Researcher: The target is the osmotically-inducible protein OsmY from an unclassified Dyella, possibly just one domain of it: MKPSQRGPRDEPGDPAGHAGEQGPRRAQPDDEDILHTICERLAGDADVDASEIDVSVRDGRVLLAGMVPSRQTRRDAEAIAESARGVHEVENRLKVESEDTPPF

The starting binder is a nanobody: QVQLVESGGGLVQPRGSLRLSCAASGFLFEYYRMSWYRQAPGKEREMVSTISKGGRSTNYSDSVKGRFTISRDNAKNTVYLHMNSLKPEDTAVYYCNAPNMFDPPWGQGTQVTVSS

Modelled complex:
């Protein structure tokens, strides 16, 4: 009945990058912070082409759209989005390329 | 706060070329897919091309495929549309927008007129 619940405490901090990202902890990130976090984490995943995944954020709700090569990649992208601080819901509309192409 | 400013339109003869530019500000441009749209008088606005946020994937409507090229420069927050082999049916106001942004504003657009 209930969807997966996530509290703010379970979220990792700002993504690691090429610059120092050790900032003070914040109470709640805005949608732009959430977008930045998700996009940077997707880009850091070797199995995901983040440039082909469209991420939209509104009021802590995340929509994932685009094409991915496998169900595993689809699940990995959803997990990354769910882990970001401030995310309340993830709608996964990613399509799997092997499943959405008719065989010939 | 979000602004999109299209430019580069004009009057051109058939088979001519134009390059449109869209200068973006007020948002994290590099995280958004960008698209070009056009709207001819009396018609609905239609997407003509789209480019992924990293610039590696592009797509085009059938009506412009092979004639138009979309590109972007994330350092300049700018998306471009290079239009070749222009036809009178390409006459429209051209707009850029970020289709995955919630409630994206529209710019004023840039008029492209292909004379006969």
């Amino acid at each position: 009945m209930k969807p997966s619940q996530r509290g703010p405490r379970d979220e990792p901090g700002d993504p690691a990058g090429h610059a120092g990202e050790q900032g003070p902890r914040r109470a709640q990130p805005d949608d732009e912070d959430i977008l930045h976090t998700i996009c940077e984490r997707l880009a850091g995943d070797a199995d995901v082409d983040a440039s082909e995944i469209d991420v939209s954020v509104r009021d802590g709700r995340v929509l994932l759209a685009g094409m991915v090569p496998s169900r595993q990649t689809r699940r990995d992208a959803e997990a990354i989005a769910e882990s970001a601080r401030g995310v309340h819901e993830v709608e996964n509309r990613l399509k799997v390329e092997s499943e959405d192409t008719p065989p010939f | 706060q979000v602004q999109l400013v299209e430019s580069g339109g004009g009057l051109v003869q058939p088979r001519g070329s134009l390059r449109l530019s869209c200068a973006a500000s007020g948002f994290l441009f590099e995280y958004y897919r960008m698209s070009w749209y056009r709207q001819a008088p009396g018609k609905e606005r239609e997407m003509v091309s789209t480019i992924s946020k990293g610039g590696r994937s592009t797509n085009y409507s059938d009506s412009v495929k092979g004639r138009f090229t979309i590109s972007r420069d994330n350092a300049k927050n700018t998306v471009y549309l290079h239009m070749n082999s222009l036809k009178p049916e390409d006459t429209a106001v051209y707009y850029c927008n970020a289709p995955n942004m919630f409630d994206p504003p529209w710019g004023q657009g840039t008029q492209v007129t292909v004379s006969s």

How does it sit?

Modeller: All the structures and outcomes here are computed predictions, not measurements. Numbering runs sequentially along each chain, without an antibody scheme.

In CDR1, Leu28 rests against target Glu32, and Tyr32 against target Leu35. Binder Tyr31 covers the target's helical Leu35, His36 and Cys39, hydrogen-bonding to the histidine, while binder Arg33 forms a salt bridge with target Asp54. In CDR2, Ser52, Lys53 and Arg56 make polar contacts along target Asp49 to Ile53. In CDR3, Asn100 and Phe102 follow the target strand from Asp54 to Arg58.

Researcher: Would Y32D with S57Q be considered affinity-maturing?

Modeller: No, predicted affinity erodes sharply. Binder Tyr32 lay against target Leu35, and binder Ser57 only grazed target Glu52; the candidate has no reliable pose. A carboxylate probably suits the leucine poorly, though the changes aren't separated.

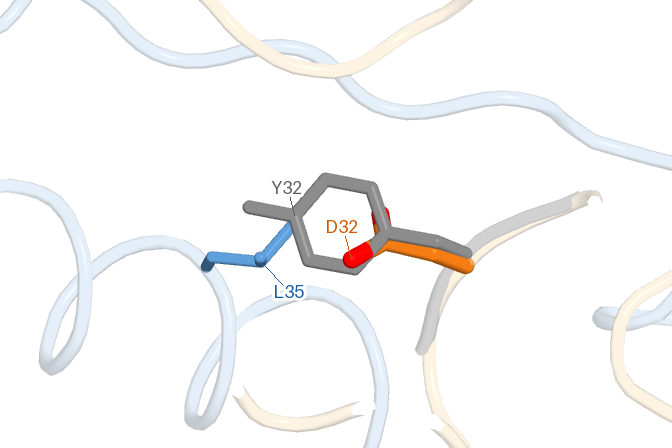
Y32D near target Leu35, overlaid on the earlier pose, with the old side chain gray, the new one orange and the target residue blue. The close-ups each come from a single predicted structure, whose polar contacts are dashed; a bond that most other predictions lack is treated as absent in the text.

Researcher: Is binding better after R56L, or not?

Modeller: Not better; it is predicted to be about unchanged. Binder Arg56 made a salt bridge to target Asp49 and a hydrogen bond to target Ser51, whereas leucine makes no lasting contact. Those links appear dispensable. The starting design remains the running best.

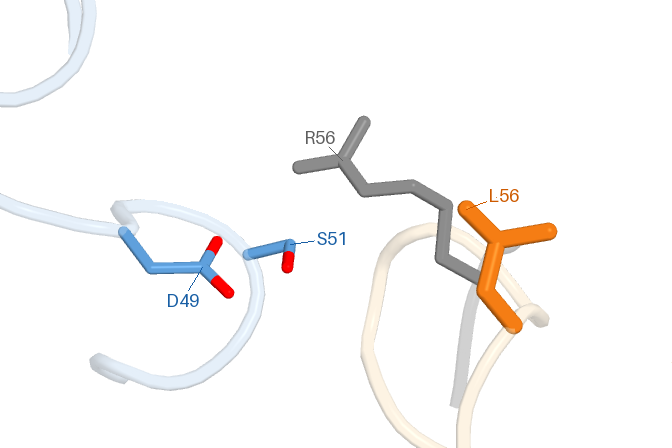
R56L with target Asp49 and Ser51.

Researcher: Consider R33Y with R56P. Do they raise, lower or preserve binding?

Modeller: They lower predicted binding greatly. The salt bridges to target Asp54 and Asp49 both go, and no convincing pose emerges. Since binder position 56 tolerates leucine, losing Arg33 is the likelier cause, but proline could also distort CDR2.

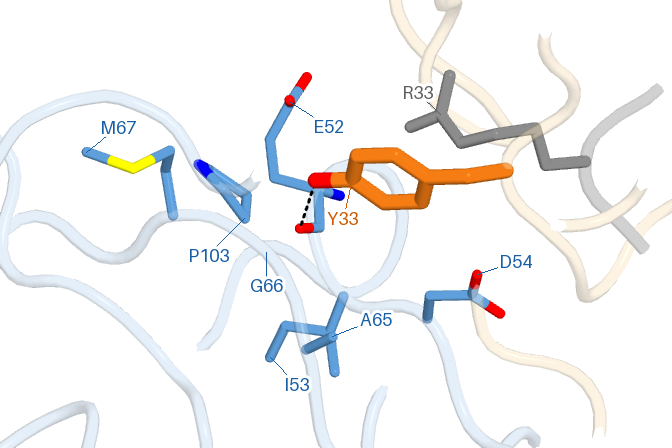
R33Y with target residues including Glu52, Ile53, Asp54 and Ala65.

Researcher: Suppose Y31R and Y32R are introduced. What happens to binding?

Modeller: It is expected to weaken severely. Both binder tyrosines lay on the target helix around Leu35, and with arginines the placement becomes uncertain. Flexible, charged side chains are probably poor substitutes for rings on this partly nonpolar patch.

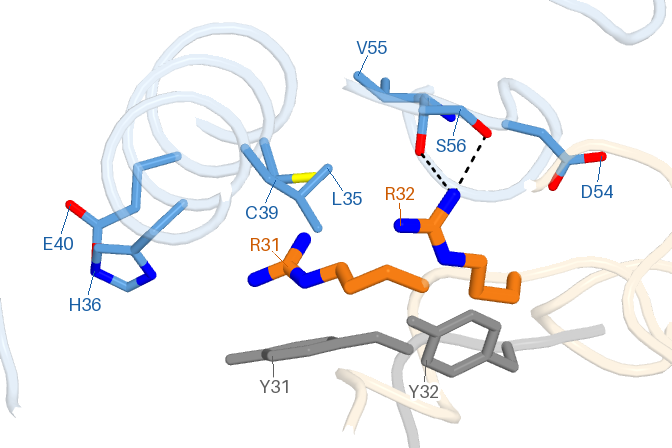
Y31R and Y32R with target residues including Leu35, His36, Cys39 and Glu40.

Researcher: What do Y31F and R33I do to binding?

Modeller: They weaken modelled binding greatly, leaving no dependable pose. Phenylalanine keeps the ring but lacks a hydroxyl for hydrogen bonding to target His36, and isoleucine cannot form the salt bridge to target Asp54. Either loss could matter.

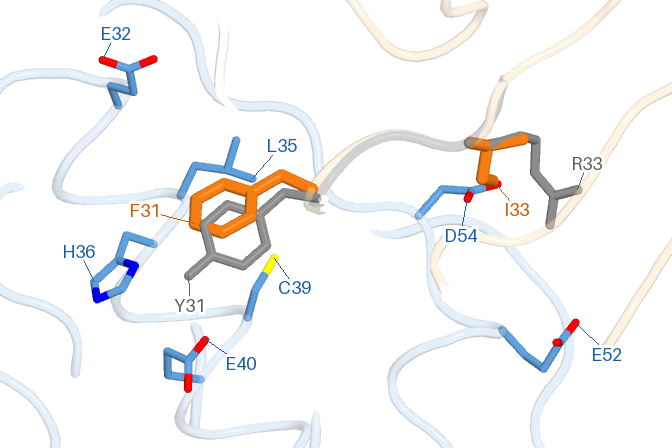
Y31F and R33I overlaid on the earlier pose, with target residues including Leu35, His36 and Asp54.

Researcher: True or false: the candidate with G54N and N100Y binds less tightly than the running best.

Modeller: False; it is predicted to bind more tightly, and both changes carry forward. Binder Tyr100 keeps the asparagine's contact with target Asp54 and its backbone hydrogen bond to target Ser56, and also reaches target Ala65. Binder position 54 only brushes target Ser51 before and after, so the larger ring is a plausible but unproven explanation. The gain comes despite binder Arg56 losing its salt bridge.

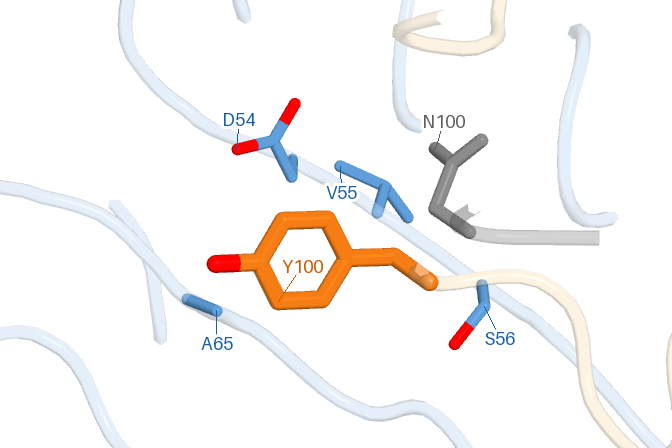
N100Y with target Asp54, Val55, Ser56 and Ala65.

Researcher: Would Y100D count as an affinity-maturing change?

Modeller: No, computed affinity falls steeply. The ring that covered target Asp54 and Ala65 is gone, and the binder cannot be placed with confidence. The similarly sized asparagine supported a pose here, which suggests repulsion between the new carboxylate and target Asp54.

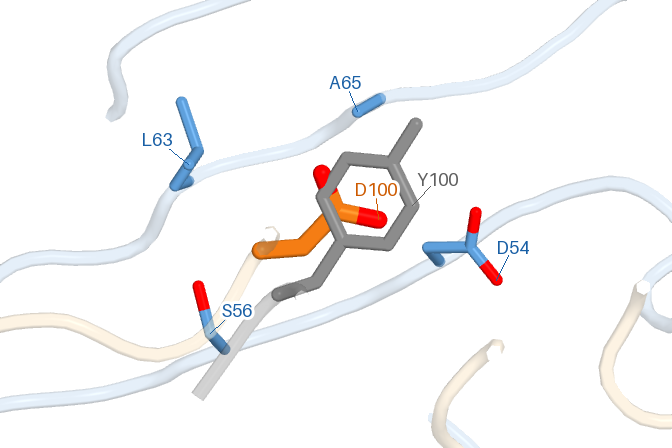
Y100D with target Asp54, Ser56, Leu63 and Ala65.

Researcher: Is binding better after F102E, or not?

Modeller: It's far worse in the prediction. Binder Phe102 lay across target Ser56, Val57, Arg58 and Leu63; glutamate yields no settled pose. Although it might seem a partner for the arginine, this spot appears to prefer nonpolar contact.

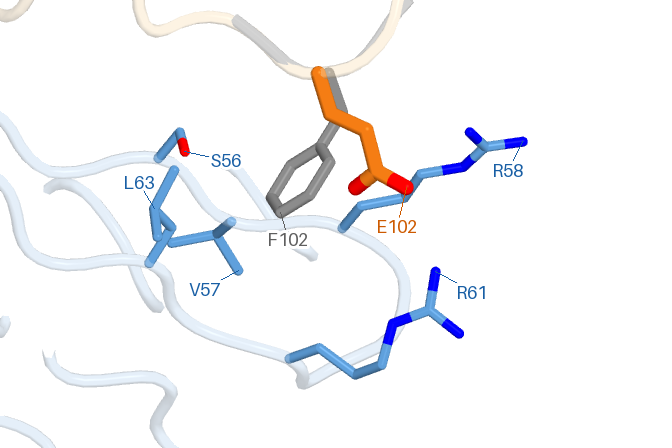
F102E overlaid on the earlier pose, with target Ser56, Val57, Arg58, Arg61 and Leu63.

Researcher: Consider R33D. Does it raise, lower or preserve binding?

Modeller: It lowers predicted binding drastically, with no trustworthy pose. Binder Arg33 both rested against target Asp54 and paired with its charge. Aspartate is shorter and would probably repel that residue. This single change ties the loss directly to binder position 33.

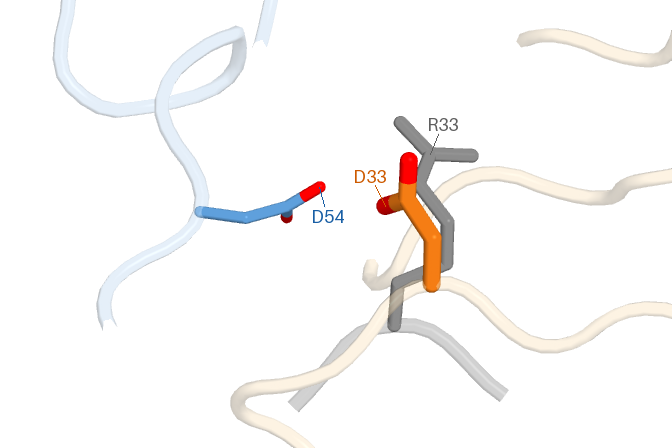
R33D with target Asp54.

Researcher: Suppose F102E and D103W go in together. What happens?

Modeller: Binding is expected to weaken greatly. The binder gives up both the Phe102 ring on the target strand and the Asp103 salt bridge to target Arg58, and its position is unresolved. F102E is damaging alone, so this shows only that tryptophan doesn't rescue it.

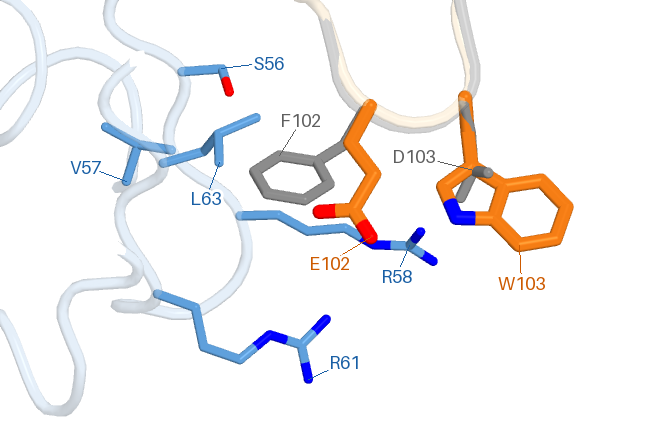
F102E and D103W overlaid on the earlier pose, with target residues including Val57, Arg58 and Leu63.

Researcher: What does S52N do to binding?

Modeller: It strengthens predicted binding greatly and carries forward. By this stage binder Ser52 only skimmed target Ser51. Asparagine hydrogen-bonds to that residue's backbone and to target Glu52, probably because its amide reaches farther than a hydroxyl. That apparently outweighs the contacts lost between binder Leu28 and target Leu35, and between binder Phe102 and target Leu63.

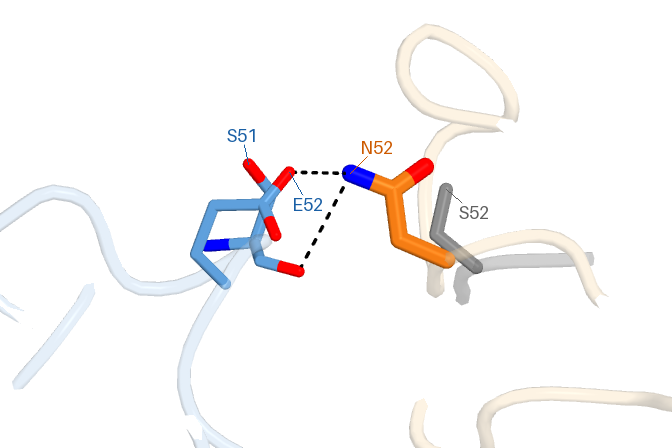
S52N with target Ser51 and Glu52.

Researcher: True or false: the candidate with N52G and Y100D binds less tightly than the running best.

Modeller: True, much less tightly as modelled, and without a clear pose. Glycine has no side chain to bond with target Ser51 and Glu52, and aspartate again puts negative charge near target Asp54. Since Y100D is harmful alone, glycine's share is unknown.

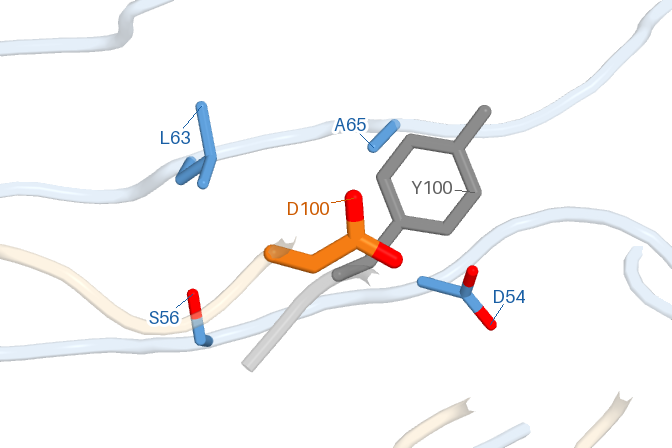
Y100D with target Asp54, Ser56, Leu63 and Ala65.

Researcher: Would E30R with F102P be considered affinity-maturing?

Modeller: Yes, predicted affinity improves, and both changes join the running best. Binder Glu30 had no stable contact, while arginine lightly touches target His36 and Glu40, perhaps improving the charge match. Binder Phe102 by now leaned only on target Arg58, and proline, also nonpolar, keeps that contact and may stiffen the loop. The contacts don't reveal which change helps.

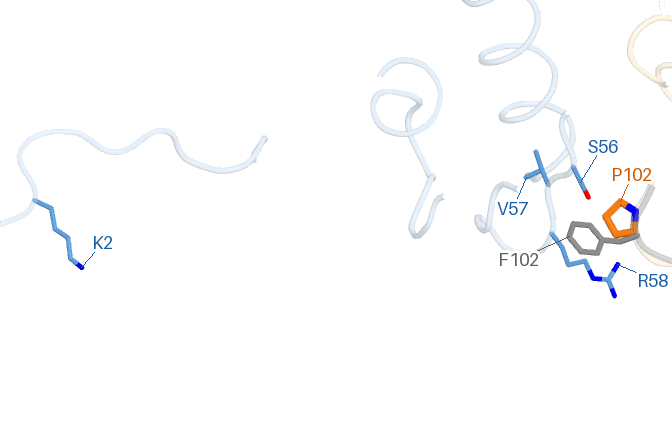
F102P with target Lys2, Ser56, Val57 and Arg58.

Researcher: Is binding better after L28T, or not?

Modeller: Not better; computed binding holds about level, so leucine stays. Binder Leu28 sat against target Glu32, which threonine hardly reaches. Meanwhile binder Arg30 gains a salt bridge to target Glu40, possibly offsetting the loss.

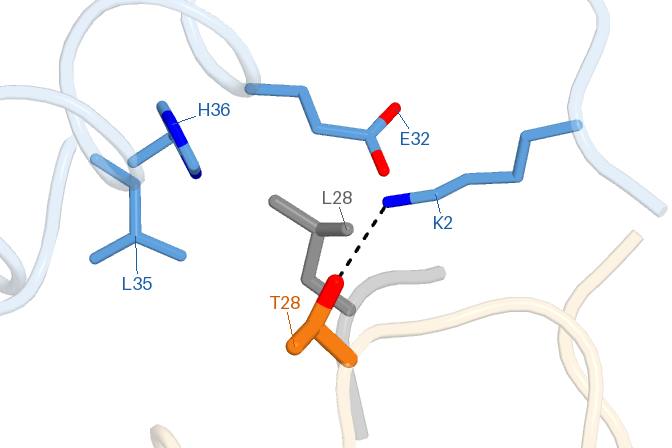
L28T with target Lys2, Glu32, Leu35 and His36.

Researcher: Consider Y31L with D103K. Do they raise, lower or preserve binding?

Modeller: They lower modelled binding by a wide margin. Leucine still meets target Leu35 and Cys39, but loses the tyrosine's packing and hydrogen bonds with target His36 and Glu40. Binder Asp103 paired with target Arg58, whereas lysine, sharing arginine's charge, finds no steady partner. The pose shifts, and binder Lys53 loses its hydrogen bond to the backbone of target Ala50. Either change could be responsible.

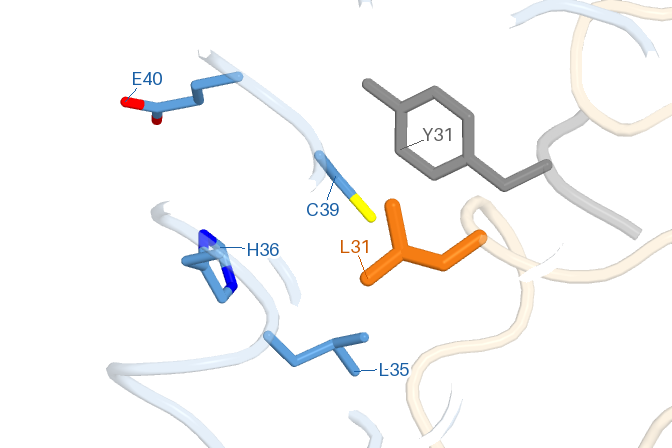
Y31L with target Leu35, His36, Cys39 and Glu40.

Researcher: Suppose Y31M and R33S are introduced. What happens to binding?

Modeller: It is predicted to weaken severely, with no credible pose. Methionine is unlikely to replace the tyrosine's hydrogen bonds to target His36 and Glu40, and serine lacks the reach and charge to form a salt bridge with target Asp54. Their effects can't be told apart.

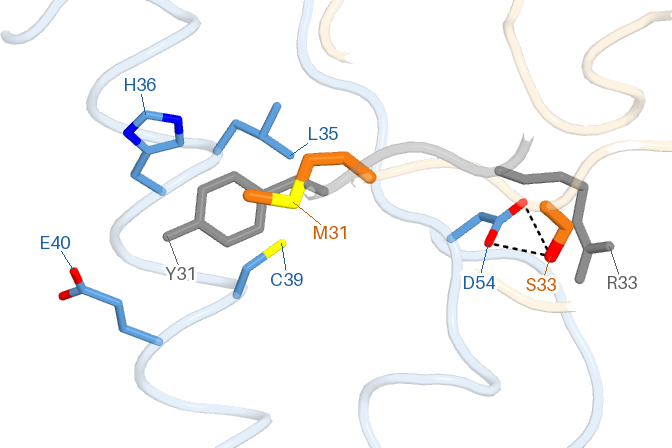
Y31M and R33S with target Leu35, His36, Cys39, Glu40 and Asp54.

Researcher: Which design is best overall?

Modeller: The one carrying E30R, S52N, G54N, N100Y and F102P, which has a confidently modelled interface and is predicted to bind far better than the start: QVQLVESGGGLVQPRGSLRLSCAASGFLFRYYRMSWYRQAPGKEREMVSTINKNGRSTNYSDSVKGRFTISRDNAKNTVYLHMNSLKPEDTAVYYCNAPYMPDPPWGQGTQVTVSS

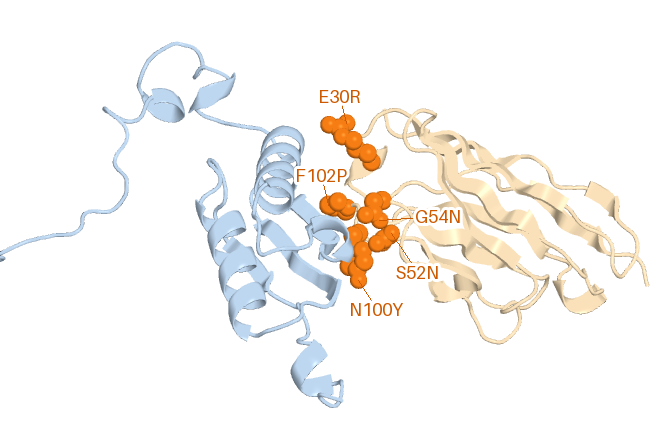
The final complex, with the target pale blue, the binder pale orange and the side chains that differ from the start as orange spheres.

Researcher: What does this target want from a binder?

Modeller: On the target helix, the predictions favor binder Tyr31, offering a ring for packing and hydrogen bonds to target His36 and Glu40, with binder Tyr32 against target Leu35. Neither is changed alone, so their importance is inferred. Around target Asp54, they favor the positive charge of binder Arg33 and the ring of binder Tyr100, which extends to target Leu63 and Ala65.

In CDR2 they favor hydrogen bonding from Asn52, Lys53 and Asn54 to target Ala50 through Ile53, with S52N the one gain isolated by a single change. At target Arg58, they favor a nonpolar proline or phenylalanine at binder position 102 beside the acidic Asp103. Binder positions 28 and 56 look more forgiving.

The predictions argue most clearly against acidic side chains at binder positions 33, 100 and 102. From paired changes only, they also discourage giving up binder Tyr31 or Tyr32, or reversing the charge of binder Asp103.